A nanobody against a YdhG-like domain

The starting design was a nanobody (VHH) modelled with all three CDR loops against a YdhG-like domain-containing protein from Bacteroidota.

Target: MKTFKDVDEYINIFLSEGQESLKEMRSVITKLLVVPGESISYEMPAYNINGRPLLYFASFKNHIGFYALPSAHAEFYKGLAKYKKGKGSVQFPLAERLPLELISKIVKFRVTKIL

Starting design: EVQLVESGGGLVQPGGSLRLSCAASGFTDEFYSISWVRQAPGKGLEWIGRIFFDGDTDYNPSLESLVTISRDNSKNTLYLQMNSLRAEDTATYYCARSPGLSGYLLSNIDYWGQGTTVTVSS

Co-folded model of the target and the binder:
């Protein structure tokens, strides 16, 4: 069973193609954070502000799972319409470019709800 | 405490169908997956498939046409539907929980059920 120390170690186990998408996701999230709260939780990259959960993401065989808690997924439901999604989850296919602008908006929304 | 209890095993004829249940309780974590795994007599573990916290599923390609994993959220119960059963499907069937959303098969299992035995015989 593989346990990750940090997000760098997590990203490094994937193929170079998947690594680029994961690095883009990480970059969008981290440039919006004032205080570092990056860790590994539930075997995936996890982000918090002062110990309060912000969001998570994970790499799968053919997609990246993005988990920004139910209220954010409900708020942006229309913008997420083309993606496979559930309560508090959405899948971004690795075969497509990540919707970085939409992701940024979701992260900003979550940040304002915490602060 | 997390508990997983399988049921529905028994004797079934070749060509028959059977639905196994996995009663899940004590989950406090938001993210997880639950796998079905089987062990035929004298053989190693074989991963069948899994269901994630949000209902998405993932299958062993060699078994995908023969099995279906589903969930009844109102009962906290998972199911393994098996069709067109053959003698080689005789095994003990387990449900097993992973505490994260790892993409790795049979990696990082923190809880196992006790298993339910399926015998496929004339």
């Amino acid at each position: 069973m593989k346990t990750f120390k940090d997000v760098d170690e997590y990203i490094n186990i994937f193929l170079s193609e998947g690594q680029e998408s994961l690095k883009e996701m990480r970059s969008v999230i981290t440039k919006l954070l004032v205080v570092p709260g990056e860790s590994i939780s539930y075997e995936m990259p996890a982000y918090n502000i002062n110990g309060r959960p912000l969001l998570y993401f994970a790499s799968f065989k053919n997609h990246i799972g993005f988990y920004a808690l139910p209220s954010a997924h409900a708020e942006f439901y229309k913008g997420l319409a083309k993606y496979k999604k559930g309560k508090g989850s959405v899948q971004f296919p690795l075969a497509e470019r990540l919707p970085l602008e939409l992701i940024s908006k979701i992260v900003k929304f979550r940040v304002t709800k915490i602060l | 405490e997390v508990q997983l209890v399988e049921s529905g095993g028994g004797l079934v004829q070749p060509g028959g169908s059977l639905r196994l249940s996995c009663a899940a309780s004590g989950f406090t974590d938001e993210f997880y997956s639950i796998s079905w795994v089987r062990q035929a007599p004298g053989k190693g573990l074989e991963w069948i498939g899994r269901i994630f916290f949000d209902g998405d599923t993932d299958y062993n390609p060699s078994l995908e046409s023969l099995v279906t994993i589903s969930r009844d959220n109102s009962k906290n119960t998972l199911y393994l539907q098996m069709n067109s059963l053959r003698a080689e499907d005789t095994a003990t069937y387990y449900c097993a929980r992973s505490p994260g959303l790892s993409g790795y098969l049979l990696s990082n299992i923190d809880y196992w059920g006790q298993g339910t035995t399926v015998t496929v015989s004339s």

Every structure and binding effect described here was computed, not measured. Numbering runs sequentially along each chain, without an antibody scheme.

In CDR1, Asp29 rested on target Tyr42, and Phe31 nestled among target Tyr42, Met44, Tyr56 and Tyr67. CDR2 laid Phe52 and Phe53 against target Phe60 and Tyr67 respectively, while its Asp54 and Asp56 made polar contacts. In CDR3, Leu101 touched target Met44 and Tyr67 and shared a backbone-to-backbone hydrogen bond with target Tyr42. Binder Tyr104 met target Ile13, and binder Asn108 lay against target Met1 and hydrogen-bonded to target Glu43.

The first design swapped binder Phe31 to Met, which was expected to reduce affinity sharply. No reliable pose emerged. A flexible methionine probably could not replace a flat ring among three target tyrosines and a methionine.

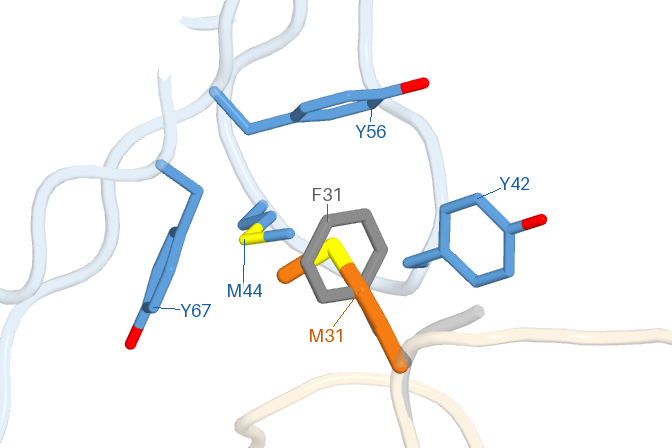
Binder Phe31 (gray) to Met (orange), laid onto the earlier pose, with target Tyr42, Met44, Tyr56 and Tyr67 in blue. Dashes in these pictures mark polar contacts in a single prediction; a bond that most other predictions lack is treated as absent in the text.

Changing binder Asn108 to Met was also expected to reduce affinity greatly. The complex could not be placed with confidence, but methionine lacks the amide that suited hydrogen bonding to target Glu43.

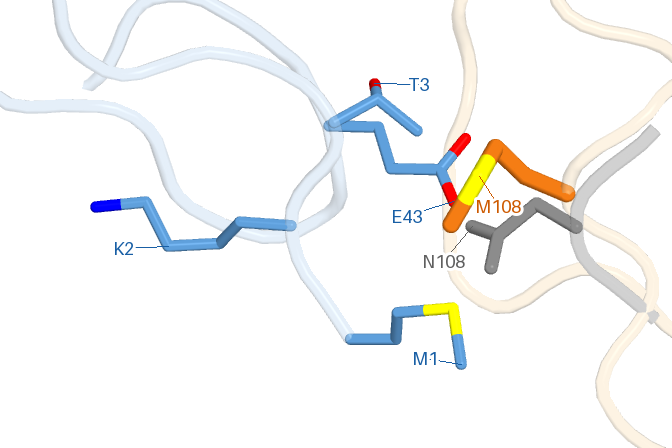
Binder Asn108 to Met, beside target Met1 and Glu43.

The swap of binder Asp56 to Tyr was expected to enhance affinity, and this became the best design so far. Aspartate had formed a salt bridge with target Lys84 and a hydrogen bond with target Gln91. Tyrosine instead leaned on target Phe60 and His63, while binder Ser102 settled against target Glu43. Aromatic packing was apparently worth more than polar bonds that compete with water.

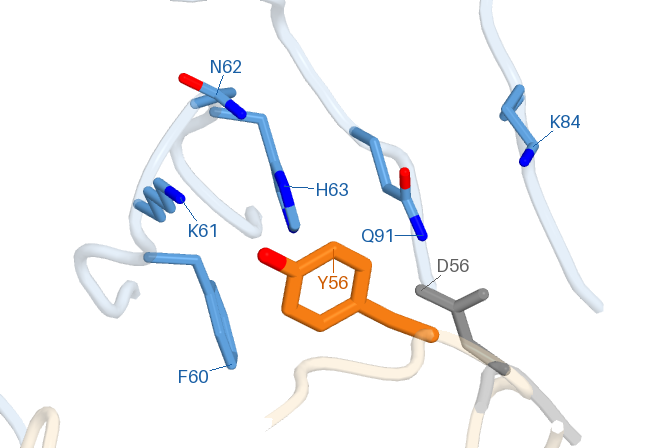
Binder Asp56 to Tyr, with target Phe60, His63, Lys84 and Gln91.

On that background, binder Asn108 to Gly was expected to reduce affinity. Glycine lost the hydrogen bond to target Glu43 and only grazed target Met1, and binder Phe53 slipped off target Ser89. Together with the methionine result, this suggested that position 108 needed a polar side chain.

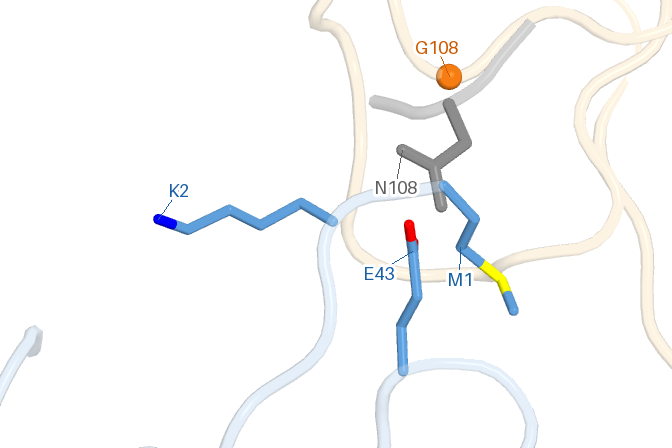
Binder Asn108 to Gly, near target Met1 and Glu43.

The next design combined binder Phe53 to Leu, Gly100 to Leu and Ser107 to Arg. A large reduction in affinity was expected, and no dependable pose was found. Losing the ring against target Tyr67 and Ser89, or crowding two lightly touching CDR3 positions, could have been responsible.

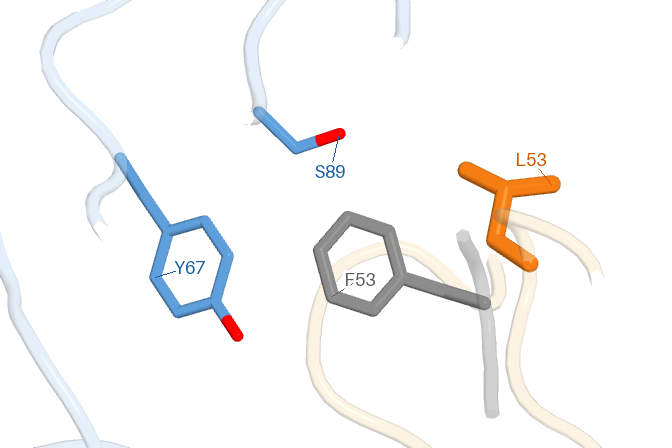
Binder Phe53 to Leu, laid onto the earlier pose, with target Tyr67 and Ser89.

Binder Phe31 to Ile, Tyr56 to Phe and Asn108 to Phe were together expected to reduce affinity severely. The pose was uncertain. Positions 31 and 108 had each been sensitive alone, so this said little about the hydroxyl of binder Tyr56.

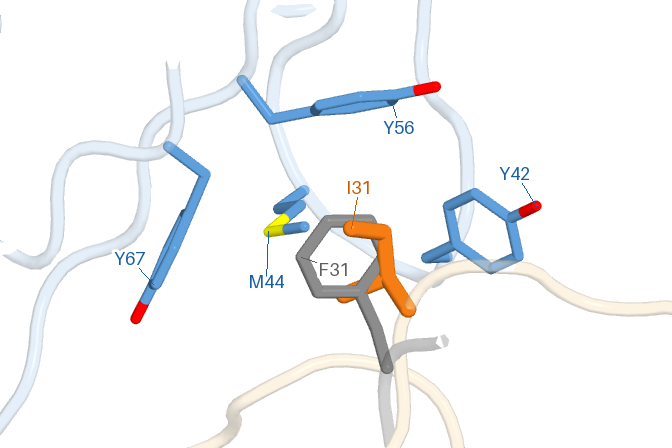
Binder Phe31 to Ile, among target Tyr42, Met44, Tyr56 and Tyr67.

With binder Phe31 to Trp, Ser102 to Lys and Asn108 to Ile, expected affinity fell steeply, leaving no trustworthy pose. Tryptophan may have been too large, but both replaced CDR3 residues had hydrogen-bonded to target Glu43, so the causes could not be separated.

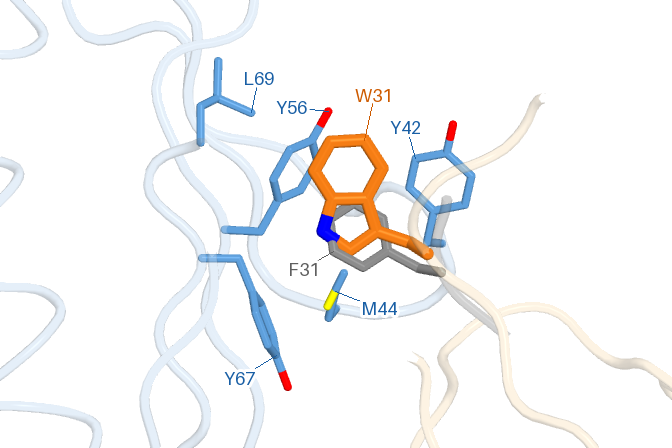
Binder Phe31 to Trp, with target Tyr42, Met44, Tyr56, Tyr67 and Leu69.

Swapping binder Gly103 to Pro was expected to enhance affinity greatly, and it was carried forward with Tyr56. Glycine had made no lasting contact, whereas proline fitted against target Phe4, Ile13 and Phe14. Its nonpolar ring suited this hydrophobic patch and may also have stiffened CDR3 in a useful shape.

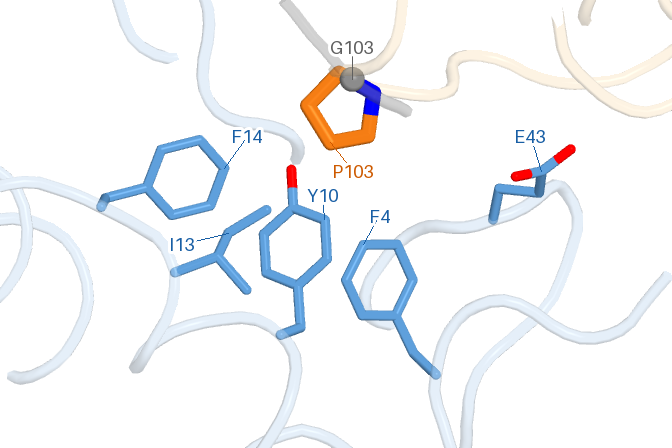
Binder Gly103 to Pro, with target Phe4, Tyr10, Ile13 and Phe14.

Returning binder Tyr56 to Asp was expected to reduce affinity. The bonds to target Lys84 and Gln91 came back, and binder Asn108 gained packing against target Glu43, but these apparently did not repay the loss of the ring against target Phe60 and His63.

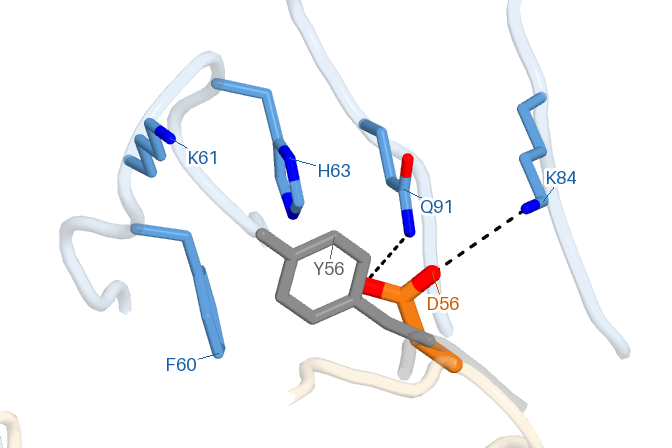
Binder Tyr56 to Asp, with target Phe60, His63, Lys84 and Gln91.

For binder Phe53 to Ile, the expectation was reduced affinity. Phenylalanine had reached target Tyr67 and Ser89, while isoleucine held no consistent contact. The shorter, branched side chain probably lacked the reach.

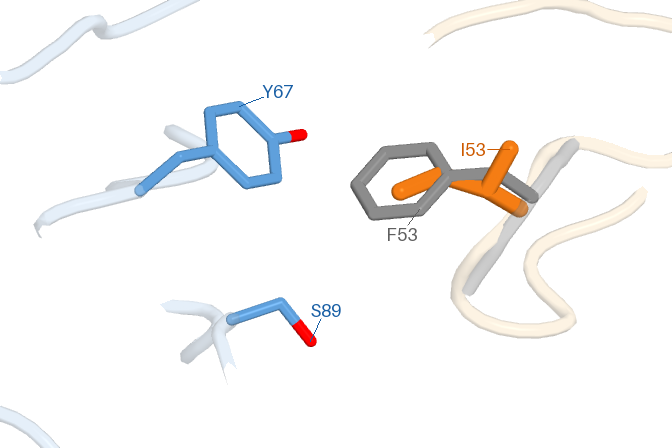
Binder Phe53 to Ile, beside target Tyr67 and Ser89.

Another design joined binder Phe31 to His, Ser102 to Gly and Tyr104 to Phe, and was expected to reduce affinity markedly. Its placement was unresolved. A more polar ring at 31, or the loss of serine's contacts with target Glu43, might have contributed.

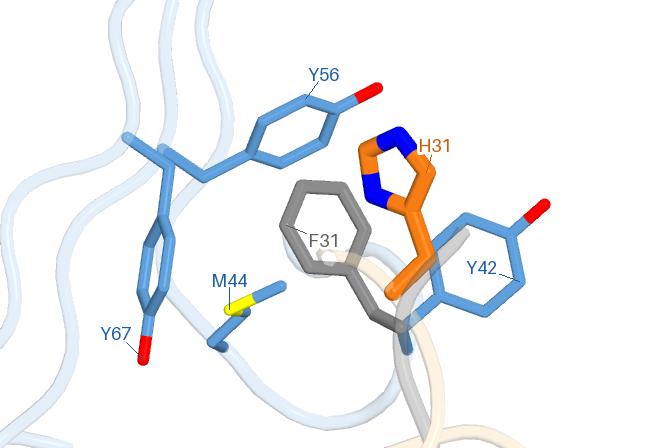
Binder Phe31 to His, among target Tyr42, Met44, Tyr56 and Tyr67.

Binder Phe31 to Met, Tyr56 to Asp and Leu101 to Ile brought a large expected reduction in affinity and no reliable pose. The first two swaps had each been unfavorable alone, which obscured any effect of isoleucine's different branching near target Met44 and Tyr67.

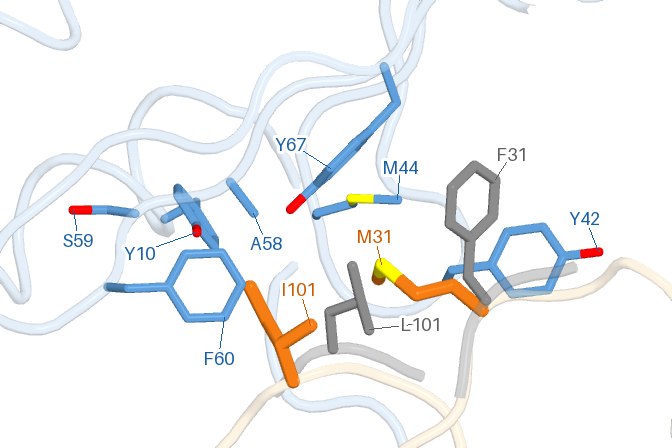
Binder Leu101 to Ile and Phe31 to Met, laid onto the earlier pose, with target Tyr42, Met44, Phe60 and Tyr67.

Combining binder Phe31 to Lys, Gly100 to Asp and Asn108 to Ser was expected to reduce affinity strongly. Without a settled pose, one could only infer that new charges were poorly tolerated around target Tyr42 and its aromatic neighbors.

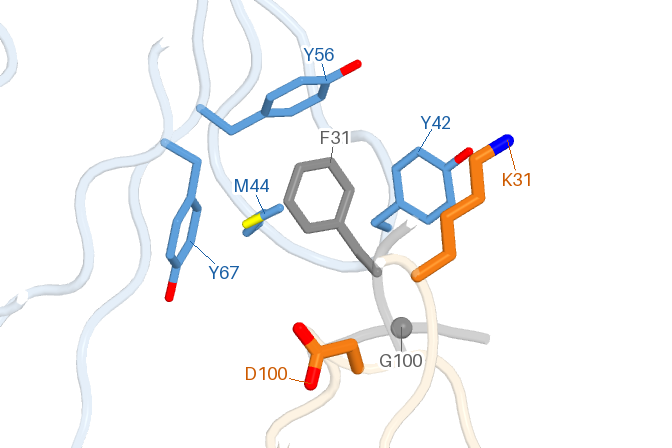
Binder Phe31 to Lys and Gly100 to Asp, laid onto the earlier pose, with target Tyr42, Met44, Tyr56 and Tyr67.

Alone, binder Ser102 to Asn was expected to reduce affinity. Like serine, asparagine touched target Glu43 and hydrogen-bonded to it, now through backbone, and it also reached target Phe4. However, binder Pro103 lost target Ile13, and binder Tyr104 lost target Phe4. The larger residue seemed to gain its contact at its neighbors' expense.

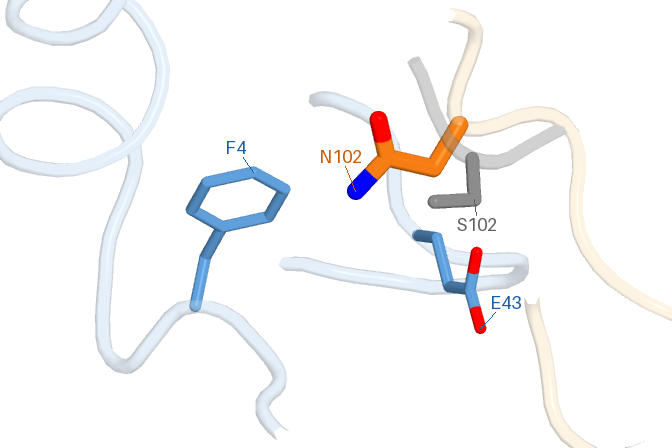
Binder Ser102 to Asn, with target Phe4 and Glu43.

When binder Phe31 to Val, Phe52 to Met and Ser98 to Arg came together, expected affinity was much reduced. Arginine formed a salt bridge with target Glu43, which serine had only brushed, and methionine still met target Phe60. Valine, though, kept only target Tyr42 from the old cluster. Elsewhere, binder Asp54 and Ser102 gained contacts while binder Phe53 and Pro103 lost some. The lost packing probably outweighed the new charge pair.

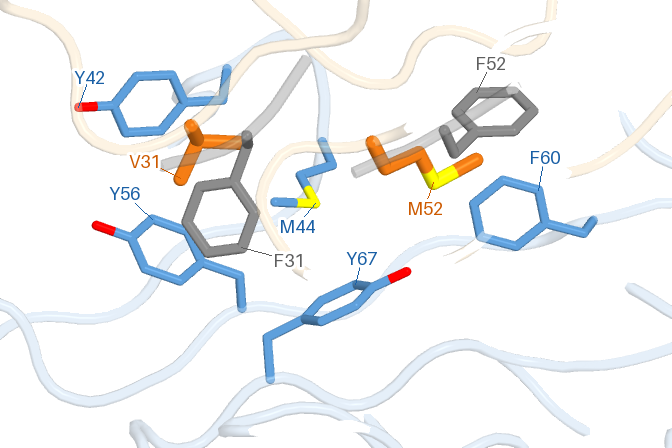
Binder Phe31 to Val and Phe52 to Met, with target Tyr42, Met44, Tyr56, Phe60 and Tyr67.

Binder Pro99 to Arg, Tyr104 to Phe and Leu105 to Pro were jointly expected to enhance affinity, and all three entered the best design so far. Arginine lay against target Tyr42, which proline had hardly touched. Phenylalanine kept tyrosine's contacts with target Phe4 and Ile13, and position 105 had no stable contact before or after. Added packing or altered loop shape may have helped, but no swap could be credited alone.

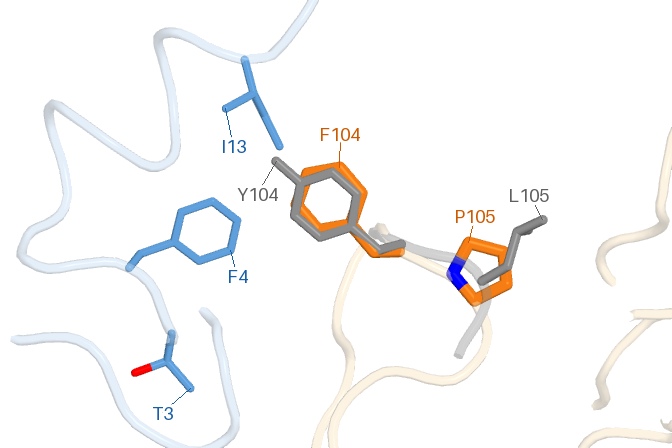
Binder Tyr104 to Phe and Leu105 to Pro, near target Thr3, Phe4 and Ile13.

From there, binder Asp29 to Leu, Gly100 to Ala and Leu101 to Phe were expected to reduce affinity sharply. No convincing pose resulted. All three sites had bordered target Tyr42, so extra bulk may have disturbed the backbone hydrogen bond there.

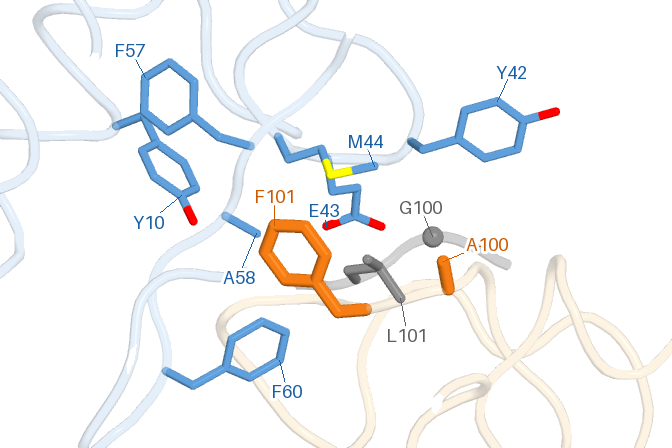
Binder Leu101 to Phe and Gly100 to Ala, laid onto the earlier pose, with target Tyr42, Glu43, Met44 and Phe60.

A design with binder Phe31 to Ile, Phe53 to Gly and Phe104 to Tyr was expected to reduce affinity greatly, and its pose was uncertain. It removed two rings that had rested on target Tyr67, a plausible though unisolated cause.

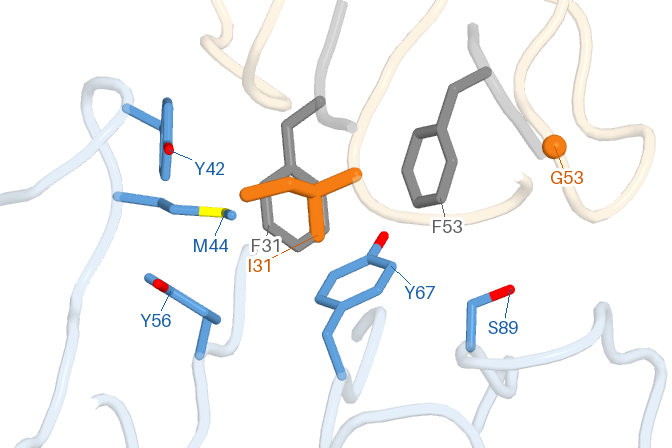
Binder Phe31 to Ile and Phe53 to Gly, with target Tyr42, Met44, Tyr56, Tyr67 and Ser89.

The best design overall carried Asp56 to Tyr, Pro99 to Arg, Gly103 to Pro, Tyr104 to Phe and Leu105 to Pro. Its interface was confidently modelled, and its expected affinity was far above that of the start.

Final design: EVQLVESGGGLVQPGGSLRLSCAASGFTDEFYSISWVRQAPGKGLEWIGRIFFDGYTDYNPSLESLVTISRDNSKNTLYLQMNSLRAEDTATYYCARSRGLSPFPLSNIDYWGQGTTVTVSS

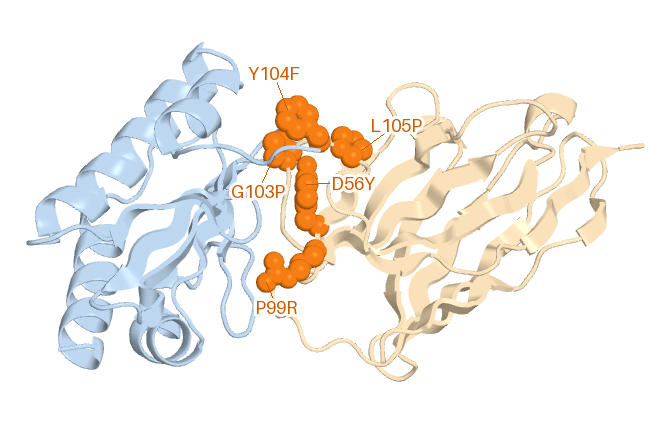
The final complex, with the target pale blue, the binder pale orange and side chains that differ from the start as orange spheres.

The predictions favored aromatic binder residues on the target's strands and nearby loops: Phe31 among target Tyr42, Met44, Tyr56 and Tyr67, Phe53 on target Tyr67 and Ser89, and Tyr56 on target Phe60 and His63, with binder Phe52 also covering that phenylalanine. In CDR3, they favored keeping Leu101 with its backbone bond to target Tyr42, and placing Pro103 and an aromatic ring at 104 on the patch around target Phe4 and Ile13. Target Glu43 was best served by small polar binder residues, with Ser102, Ser107 and Asn108 hydrogen-bonding to it in the final model. The predictions disfavored giving up the binder's rings at 31, 53 or 56, enlarging Ser102 or removing the amide at 108, and a new salt bridge did not make up for lost aromatic packing.